Researcher: Tyr41 stands out on this target, an aromatic residue at the end of a helix, just before the loop Val42 to Asn46. The target is the Actin-binding Rho-activating protein, and the binder is an antibody Fv. What are we starting from?

Modeller: These two sequences, each numbered straight along the chain as shown, not in an antibody scheme.

Target: MNAHSHVEKEVEELCLIIRSTGQKGEDGHVSVTFGQLFETYVTISNKVVGILLRARKHGLVRFEGEMLWQGKDDDVVITLLE

Starting design: VH: QVQLVQSGAEVKKPGSSVKVSCKASGGTIKRYIISWVRQAPGQGLEWMGWIVPLRGETNYAQKFQGRVIITADESSNTAYMELNSLKSEDTAVYYCAKELLKKITPDIPLRVGGLDIWGQGTMVTVSS VL: DIVLTQTPLSLPVSLGDQASISCRSSQSLLSSGGNNYLHWYLQKPGQSPKLLIYKVSNRFSGVPDRFSGSGSGTDFTLKISRVEAEDLGVYFCSQDTIFRPYTFGAGTKLELK

This is the structural model for those sequences.
């Protein structure tokens, strides 16, 4: 399996960050709000929305909406699916 | 141990510019958030702006927009603040400071908030 | 910009007294992630400010446990349970909402009676 791309690393890091900073819900999954995650990424990457969209495509996170906009979507919940 | 060491005091004439340096040791500024804060004699603290050197991204206080330029040079591990069109009311001590970070791995610095390490300050006096 | 209002501006004390300093924000500091990015600094004469408390109530490394912070939203308090000589100076609250301008309170001078 050739999973050494920069893109794959960013998705793996996203999952680690959500796991490390989020809260465990009643369903056993860890979640963060988009606003919290966006603030966390200031020292990590300005591509967090793109990373989130790729992580969702891989079935690793769940969130509502076709896109995420800073401010407007700050309350959208990002749920880690592991 | 991280330290921020600033350039020395400067005396400037109105209308001129000043560029203050802030060199880091014991850490690498690339992933820091570096703020510049000034303090006029006998006055409180006034935030001027920050830079994230990794991204070259800056955020400036509206009061200084158009007069301040904050930059960073990764190779010298140094941040800079340049203030143009100086006036007598710009007489102040200028500080650089970094935000508190928490590393969950060597490569992932999480922002905590608060300015944990401050430079010693640089006195800039603007007089005719 | 978010305005931080500190009270009192001058706080005369005797050594061993409890001291309490208020910081009120013009807008809620509670982020969407549940954090209040409100911090406290001490500046002694001729020195750079030093971080005491970050995110309302967390003591920075090396800060004695006689310092405590509390509050949420718009109203925040710094308390010193027993003032020592080394605690004298000017205390500032600050907020650093990352994508908005950072601001400081005007300061509270803790001084001997």
């Amino acid at each position: 399996m050739n999973a050494h791309s920069h893109v794959e690393k960013e998705v793996e890091e996203l999952c680690l960050i959500i796991r490390s900073t989020g809260q465990k819900g009643e369903d056993g999954h860890v979640s963060v709000t988009f606003g919290q995650l966006f603030e966390t990424y200031v020292t990590i990457s300005n591509k967090v929305v793109g990373i989130l969209l790729r992580a969702r495509k891989h079935g690793l996170v769940r969130f509502e909406g076709e896109m995420l906009w800073q401010g407007k979507d700050d309350d959208v919940v990002i749920t880690l699916l592991e | 141990q991280v330290q921020l060491v600033q350039s020395g005091a400067e005396v400037k004439k109105p209308g001129s510019s000043v560029k203050v340096s802030c060199k880091a040791s014991g850490g690498t500024i690339k992933r820091y958030i570096i703020s510049w804060v000034r303090q006029a004699p006998g006055q409180g603290l006034e935030w001027m702006g920050w830079i994230v050197p990794l991204r070259g991204e800056t955020n400036y206080a509206q009061k200084f927009q158009g007069r301040v330029i904050i930059t960073a040079d990764e190779s010298s591990n140094t941040a800079y603040m340049e203030l143009n069109s100086l006036k007598s009311e710009d007489t102040a001590v200028y500080y650089c400071a970094k935000e508190l970070l928490k590393k969950i791995t060597p490569d992932i610095p999480l922002r905590v908030g608060g300015l944990d390490i401050w430079g010693q300050g640089t006195m800039v006096t603007v007089s005719s | 910009d978010i305005v931080l209002t500190q009270t009192p501006l001058s706080l005369p004390v005797s050594l061993g007294d409890q001291a309490s300093i208020s910081c009120r924000s013009s807008q809620s500091l509670l982020s969407s992630g549940g954090n209040n990015y409100l911090h406290w600094y001490l500046q002694k004469p001729g020195q750079s400010p030093k971080l005491l408390i970050y995110k309302v109530s967390n003591r920075f490394s090396g800060v004695p446990d006689r310092f405590s912070g509390s509050g949420s939203g718009t109203d925040f308090t710094l308390k010193i349970s027993r003032v020592e000589a080394e605690d004298l100076g000017v205390y500032f609250c600050s907020q650093d909402t990352i994508f908005r301008p950072y601001t400081f309170g005007a300061g509270t001078k803790l001084e001997l009676k």

Modeller: Heavy Arg55 hydrogen-bonds to the backbone of target Tyr41 and Val42. Heavy Ile104 and Ile108 sit against the helix around Ile17, while light Ile98 and Phe99 cover Phe38, Glu39 and Val42. All of this, structures and binding effects alike, is computed, and only experiments could confirm it.

Researcher: Begin with heavy Arg55 to Ala. Arg55 has those backbone hydrogen bonds and also touches target Val42 and Asn46. What does losing it do?

Modeller: The mutation is predicted to stabilize the complex, so this design becomes the baseline. Ala55 forms a backbone-to-backbone hydrogen bond with target Thr43 and touches Ile44. Nearby, heavy Val52 now meets Thr43 and heavy Glu57 hydrogen-bonds to Ser45. A likely reason is that a small residue lets this loop sit closer to the target.

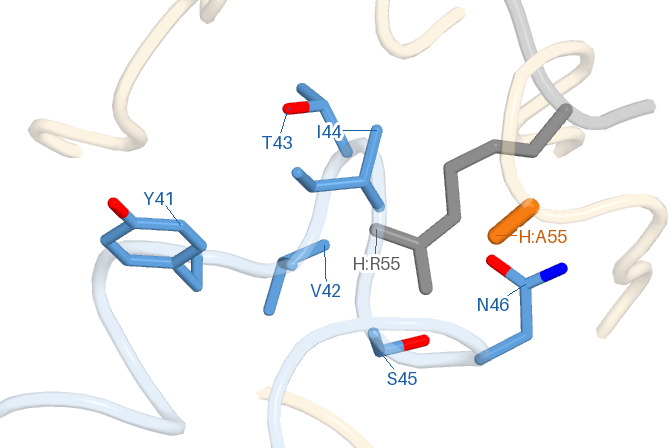
Heavy Arg55 to Ala, with the old side chain in gray, the new one in orange and target residues Tyr41, Val42, Thr43, Ile44, Ser45 and Asn46 in blue. Throughout, dashed lines are the polar contacts of just the one model drawn; some don't hold up in repeat predictions, and the text doesn't count them.

Researcher: On the light chain, Ile98 to Trp. Ile98 rests on target Val42. Does a larger aromatic do better there?

Modeller: On this baseline it is expected to hurt, and the baseline stays. Trp98 still touches Val42, but heavy Ile33 and light Phe99 let go of that residue, and heavy Ile108 loses Ile17. Phe99 reaches Gln70 instead. The extra bulk probably disturbs its neighbours.

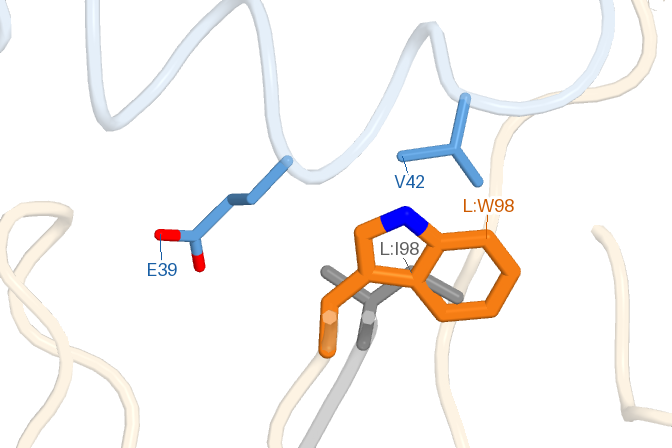
Light Ile98 to Trp, with target residues Glu39 and Val42.

Researcher: Next, heavy Ile108 to His. Ile108 touches target Glu13, Ile17, Tyr41 and Ile44.

Modeller: That design is predicted to destabilize the complex strongly, and it is dropped. The model can't place His108 reliably, so its new contacts are unknown. A plausible reason is polarity: His is a poor substitute for a greasy side chain between Ile17 and Ile44.

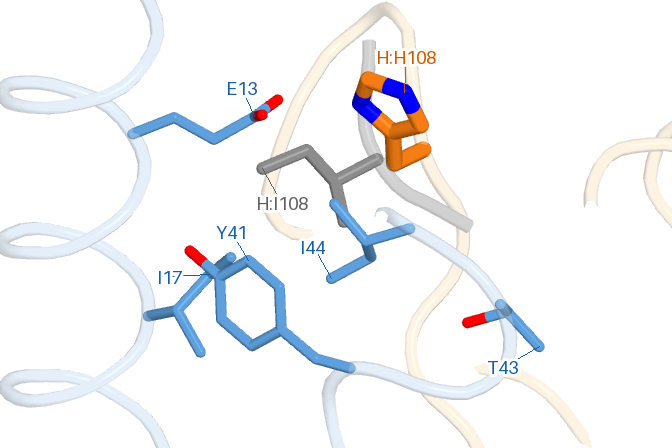
Heavy Ile108 to His, with target residues Glu13, Ile17, Tyr41, Thr43 and Ile44.

Researcher: What about a single extra carbon, heavy Val52 to Ile? Val52 touches target Val42 and Thr43.

Modeller: It is expected to hurt, so Val52 stays. Ile52 keeps Thr43 but loses Val42, and heavy Ile33 and Ile108 drop contacts with Val42 and Ile17. The added size may be slightly too much for this spot.

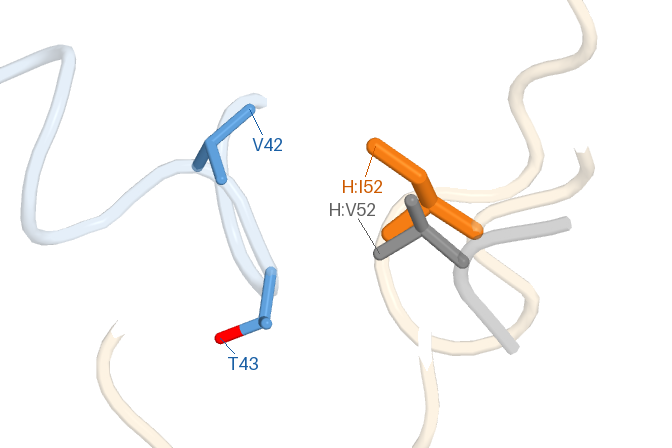
Heavy Val52 to Ile, with target residues Val42 and Thr43.

Researcher: Heavy Asp107 forms a salt bridge with target Lys9, yet it also lies close to Glu13, which has the same charge. Does Asp107 to Ile relieve that?

Modeller: Whatever it relieves, the mutation is predicted to destabilize the complex by a wide margin, and the baseline is unchanged. Ile107 has no dependable position in the model. Ile has no charge to offer Lys9, which probably costs more than the nearby Glu13 does.

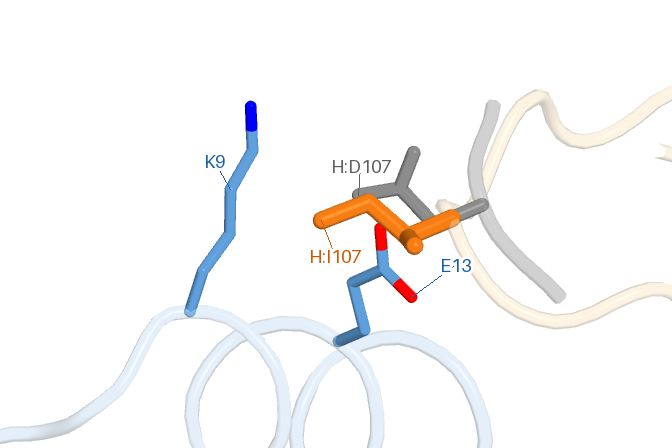
Heavy Asp107 to Ile, with target residues Lys9 and Glu13.

Researcher: Then keep the polarity and remove only the charge: heavy Asp107 to Gln, giving up the same Lys9 salt bridge.

Modeller: This too is expected to hurt badly, and Asp107 stays. Gln107 makes no lasting contact with the target. Polarity alone doesn't seem to be enough here; the negative charge appears to matter.

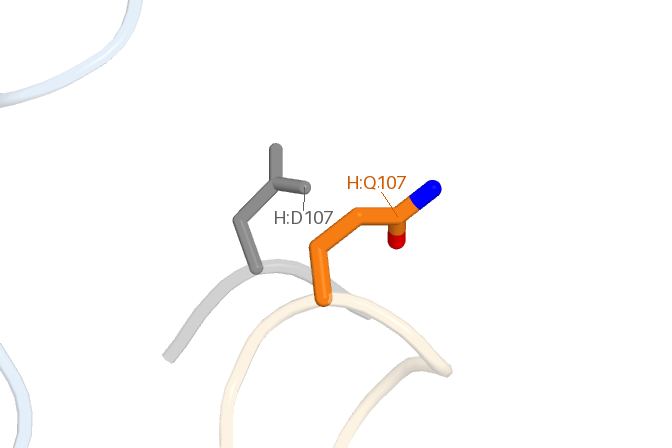
Heavy Asp107 to Gln, with the old binder laid onto the new pose and no target residue close enough to be drawn.

Researcher: Light Gly33 has no side chain, but its backbone hydrogen-bonds to target Glu39. Does Gly33 to Asn add something useful?

Modeller: No, a large destabilization is predicted, and the design is rejected. Asn33 touches Gln36 but loses the backbone hydrogen bond to Glu39. On the heavy chain, Ile104, Thr105 and Arg111 each lose a contact as well. There may simply be no room for a side chain at this position.

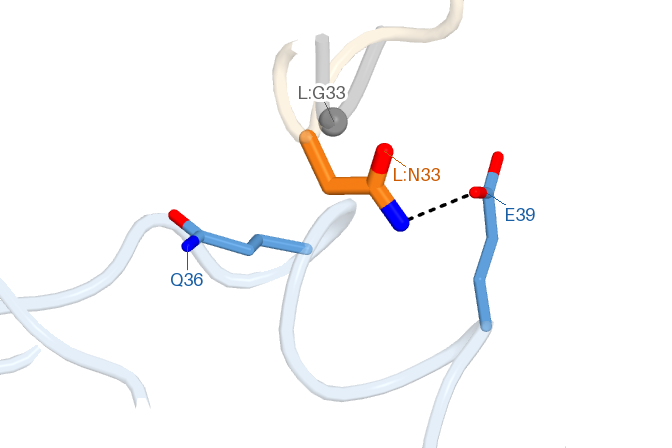
Light Gly33 to Asn, with target residues Gln36 and Glu39.

Researcher: Now two heavy-chain mutations together, Ala55 to His and Ile104 to Val. Ala55 has its backbone bond with target Thr43 and touches Ile44; Ile104 covers Leu16, Ile17 and Ser20.

Modeller: The pair is predicted to destabilize the complex greatly, so neither is kept. His55 hydrogen-bonds to the backbone of Val42 and touches Asn46, while Val104 reaches only Ser20. Less greasy cover on the helix may contribute, but the design can't say which mutation does the harm.

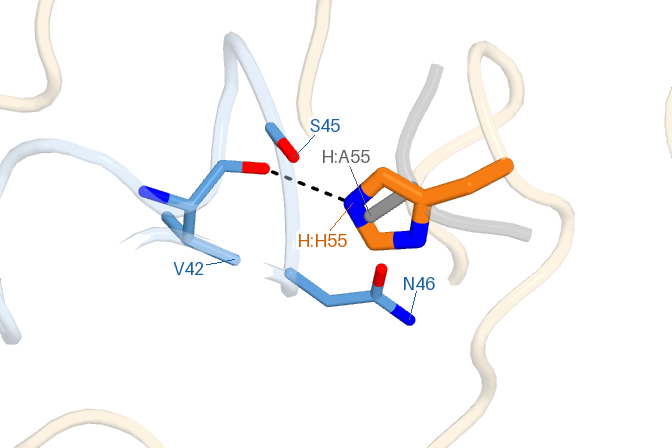
Heavy Ala55 to His, with the old binder laid onto the new pose and target residues Val42, Ser45 and Asn46.

Researcher: Another pair: heavy Leu110 to Trp with light Ser31 to Lys. Leu110 touches target Ile17 and Tyr41, and Ser31 hydrogen-bonds to Glu39. Lys should be attracted to that acid.

Modeller: The charge argument is reasonable, yet the pair is expected to hurt severely, and the baseline holds. Neither new side chain is placed with confidence, so the contacts don't explain the result or divide the blame.

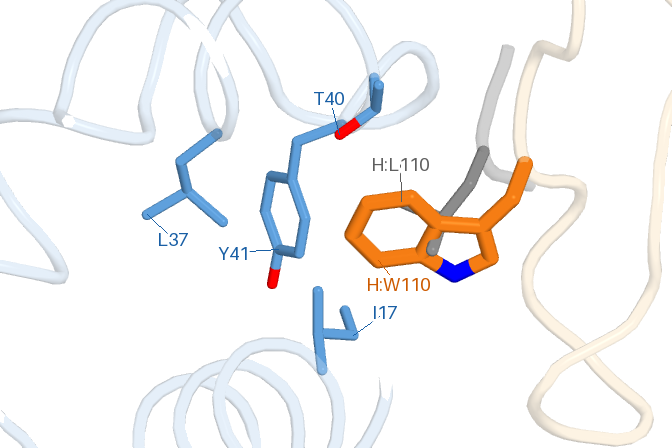
Heavy Leu110 to Trp, with target residues Ile17, Leu37, Thr40 and Tyr41.

Researcher: Heavy Glu57 to Lys reverses a charge. Glu57 hydrogen-bonds to target Ser45.

Modeller: The mutation is predicted to destabilize the complex, though less drastically than the pair before it, and Glu57 remains. Lys57 gains hydrogen bonds to Asn46 and to the backbone of Val42, but the whole pose shifts. Heavy Ala55 loses its bond with Thr43, and heavy Leu54 leaves Ile44. The new bonds probably don't repay what the shift costs.

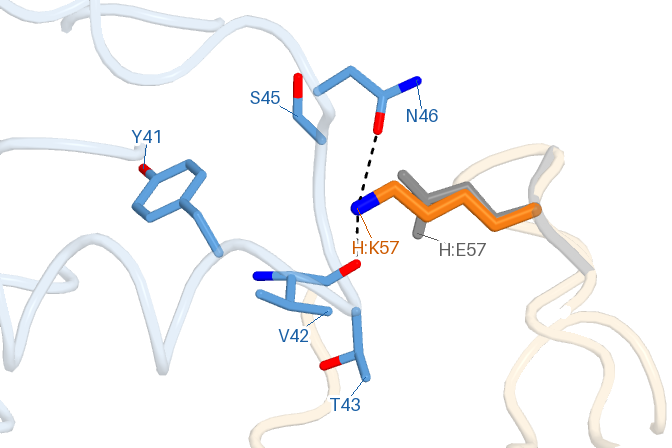
Heavy Glu57 to Lys, with the old binder laid onto the new pose and target residues Tyr41, Val42, Thr43, Ser45 and Asn46.

Researcher: Light Ile98 to Trp again, this time with heavy Ile108 to Val. Ile98 touches target Val42, and Ile108 touches Glu13, Ile17, Tyr41 and Ile44.

Modeller: Together they are predicted to stabilize the complex, and this design is the new baseline. Val108 keeps Ile17, Tyr41 and Ile44, Trp98 stays on Val42, and the backbone of heavy Asp107 gains a hydrogen bond to Glu13. The smaller Val may make room for adjustments that Trp98 needs. Val108 isn't tested alone, so the benefit belongs to the pair.

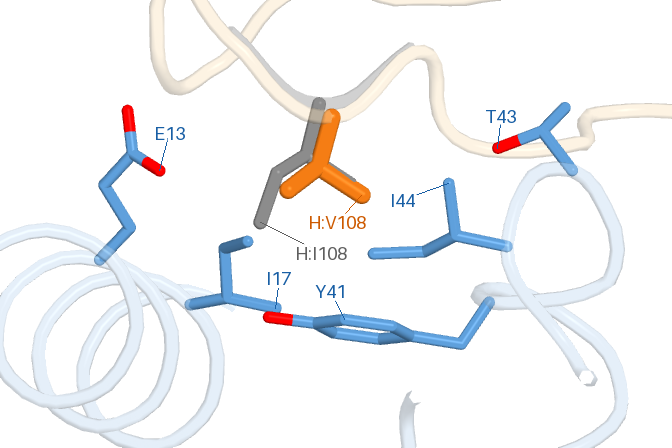
Heavy Ile108 to Val, with target residues Glu13, Ile17, Tyr41, Thr43 and Ile44.

Researcher: Heavy Leu110 to Ile changes only the shape of the side chain. Leu110 now touches target Ile17, Thr40 and Tyr41.

Modeller: Even so, it is expected to hurt a great deal, and Leu110 stays. Ile110 loses Tyr41, and two hydrogen bonds disappear elsewhere: heavy Asp107 to Glu13 and light Asn35 to Glu39. Since both residues are greasy, shape is the likelier cause.

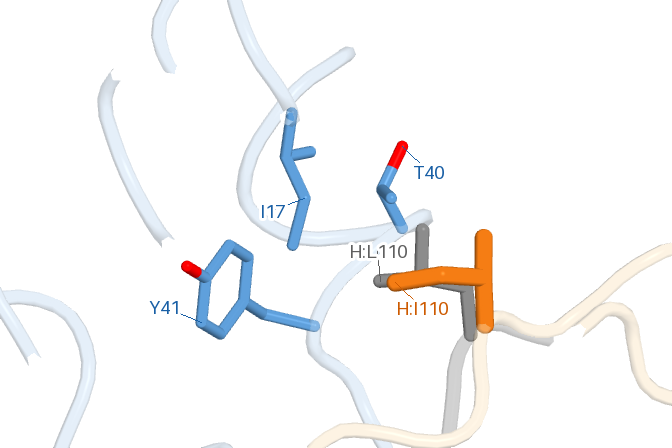
Heavy Leu110 to Ile, with target residues Ile17, Thr40 and Tyr41.

Researcher: Could heavy Ala55 to Leu add greasy contact? Ala55 has its backbone bond with target Thr43.

Modeller: Leu55 does touch both Thr43 and Ile44, but the complex is predicted to be far less stable, so Ala55 is kept. The backbone bond goes, as do the contacts of heavy Val52 with Thr43 and Leu54 with Ile44, and the Glu57 bond to Ser45. Leu is probably too bulky here.

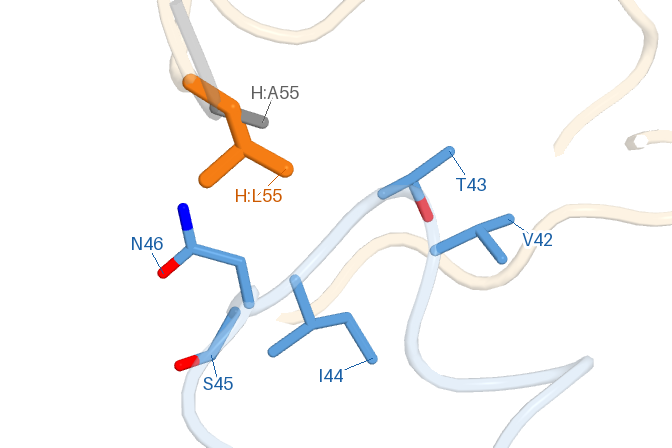
Heavy Ala55 to Leu, with the old binder laid onto the new pose and target residues Val42, Thr43, Ile44, Ser45 and Asn46.

Researcher: Light Phe99 to Ile takes away a ring. Phe99 touches target Phe38 and Gln70.

Modeller: A strong destabilization is predicted, and the baseline stands. Ile99 loses Phe38 and keeps only a marginal contact with Gln70. The aromatic ring is probably what suits it to Phe38.

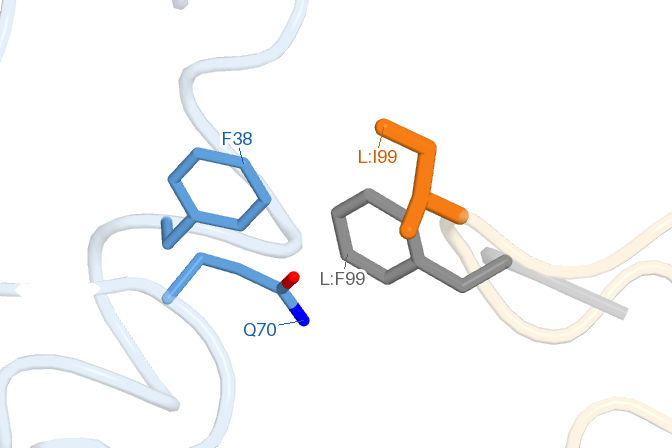
Light Phe99 to Ile, with target residues Phe38 and Gln70.

Researcher: Two at once: heavy Leu54 to Val and light Ser31 to Leu. Leu54 touches target Ile44, and Ser31 hydrogen-bonds to Glu39.

Modeller: The pair is expected to hurt heavily, and both original residues stay. Neither replacement settles into a trustworthy position. Leu31 can't replace a side-chain hydrogen bond to Glu39, which may be part of the cost, but the two effects aren't separated.

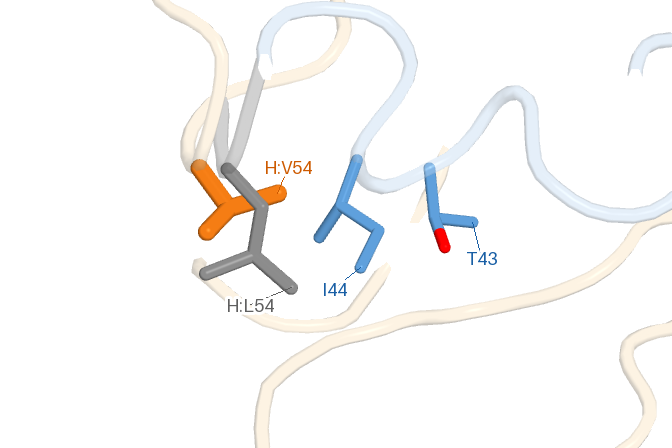
Heavy Leu54 to Val, with the variant laid onto the earlier design's pose and target residues Thr43 and Ile44.

Researcher: Light Tyr37 to Phe removes one hydroxyl. Tyr37 both touches target Glu39 and hydrogen-bonds to it.

Modeller: That small change is predicted to destabilize the complex markedly, so Tyr37 remains. Phe37 still touches Glu39 but can't make the hydrogen bond. Losing that polar link to an acid is the likely reason, though heavy Glu57 also loses its bond to Ser45.

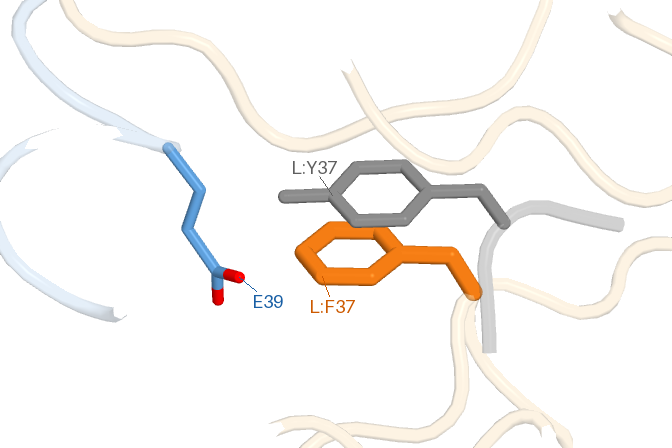
Light Tyr37 to Phe, with target residue Glu39.

Researcher: Heavy Trp50 to His is odd, because Trp50 has no lasting contact with the target.

Modeller: His50 has none either, yet the mutation is predicted to stabilize the complex, and this design becomes the baseline. The one listed change is a loss, heavy Ala55 leaving Ile44. The contacts don't explain the gain.

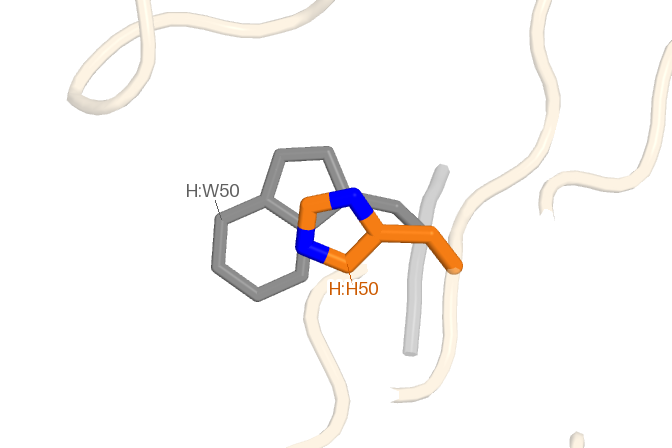
Heavy Trp50 to His, with no target residue close enough to be drawn.

Researcher: Heavy Leu110 to Gln puts a polar group against target Ile17, Thr40 and Tyr41, which Leu110 touches.

Modeller: It is expected to hurt badly, and the baseline is kept. Gln110 holds on to Thr40 only, heavy Ile104 loses Ser20, and the Asp107 backbone bond to Glu13 is gone. A polar side chain is probably a poor match for Ile17.

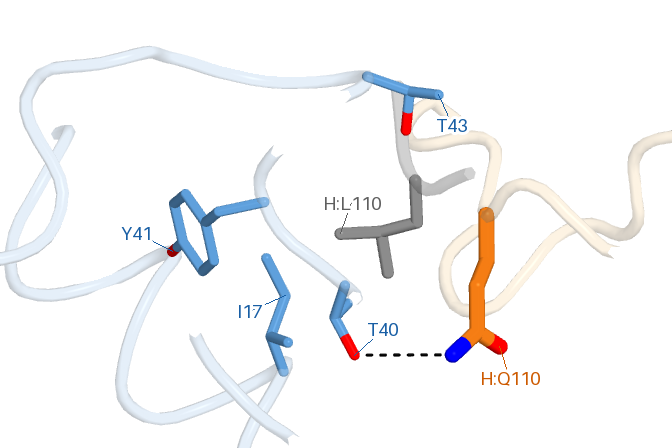
Heavy Leu110 to Gln, with target residues Ile17, Thr40, Tyr41 and Thr43.

Researcher: Which design is best overall, then?

Modeller: The one with heavy Trp50 to His, Arg55 to Ala and Ile108 to Val, plus light Ile98 to Trp. It is predicted to be far more stable in complex than the starting design.

Final design: VH: QVQLVQSGAEVKKPGSSVKVSCKASGGTIKRYIISWVRQAPGQGLEWMGHIVPLAGETNYAQKFQGRVIITADESSNTAYMELNSLKSEDTAVYYCAKELLKKITPDVPLRVGGLDIWGQGTMVTVSS VL: DIVLTQTPLSLPVSLGDQASISCRSSQSLLSSGGNNYLHWYLQKPGQSPKLLIYKVSNRFSGVPDRFSGSGSGTDFTLKISRVEAEDLGVYFCSQDTWFRPYTFGAGTKLELK

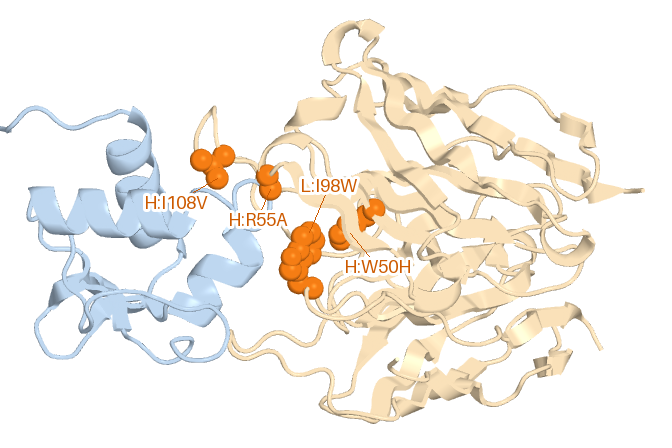
The whole final complex, with the target in pale blue, the binder in pale orange and the side chains that differ from the start as orange spheres.

Researcher: What does this target want from a binder?

Modeller: On the heavy chain, the predictions favor a greasy patch against target Ile17, Tyr41 and Ile44. Leu110 fills it better than Ile or Gln, and Trp fails there in a pair. At 108, His is unfavorable, while Val does well alongside light Trp98. Asp107 should keep its negative charge for Lys9, since neither Ile nor Gln replaces it.

Against the Thr43 loop, small is better. Ala55 is favored over Arg and Leu, and His fails there in a pair. Val52 is favored over Ile, and Glu57 over Lys.

On the light chain, Glu39 wants hydrogen bonds: keep the Tyr37 hydroxyl and the bare backbone of Gly33. Ser31 is probably worth keeping too, though both of its replacements were tested only in pairs. Phe99 should stay aromatic beside Phe38. Trp98 is favored only together with heavy Val108, so treat those two as a unit. Heavy His50 is favored as well, but without a contact to explain it, it offers no general rule.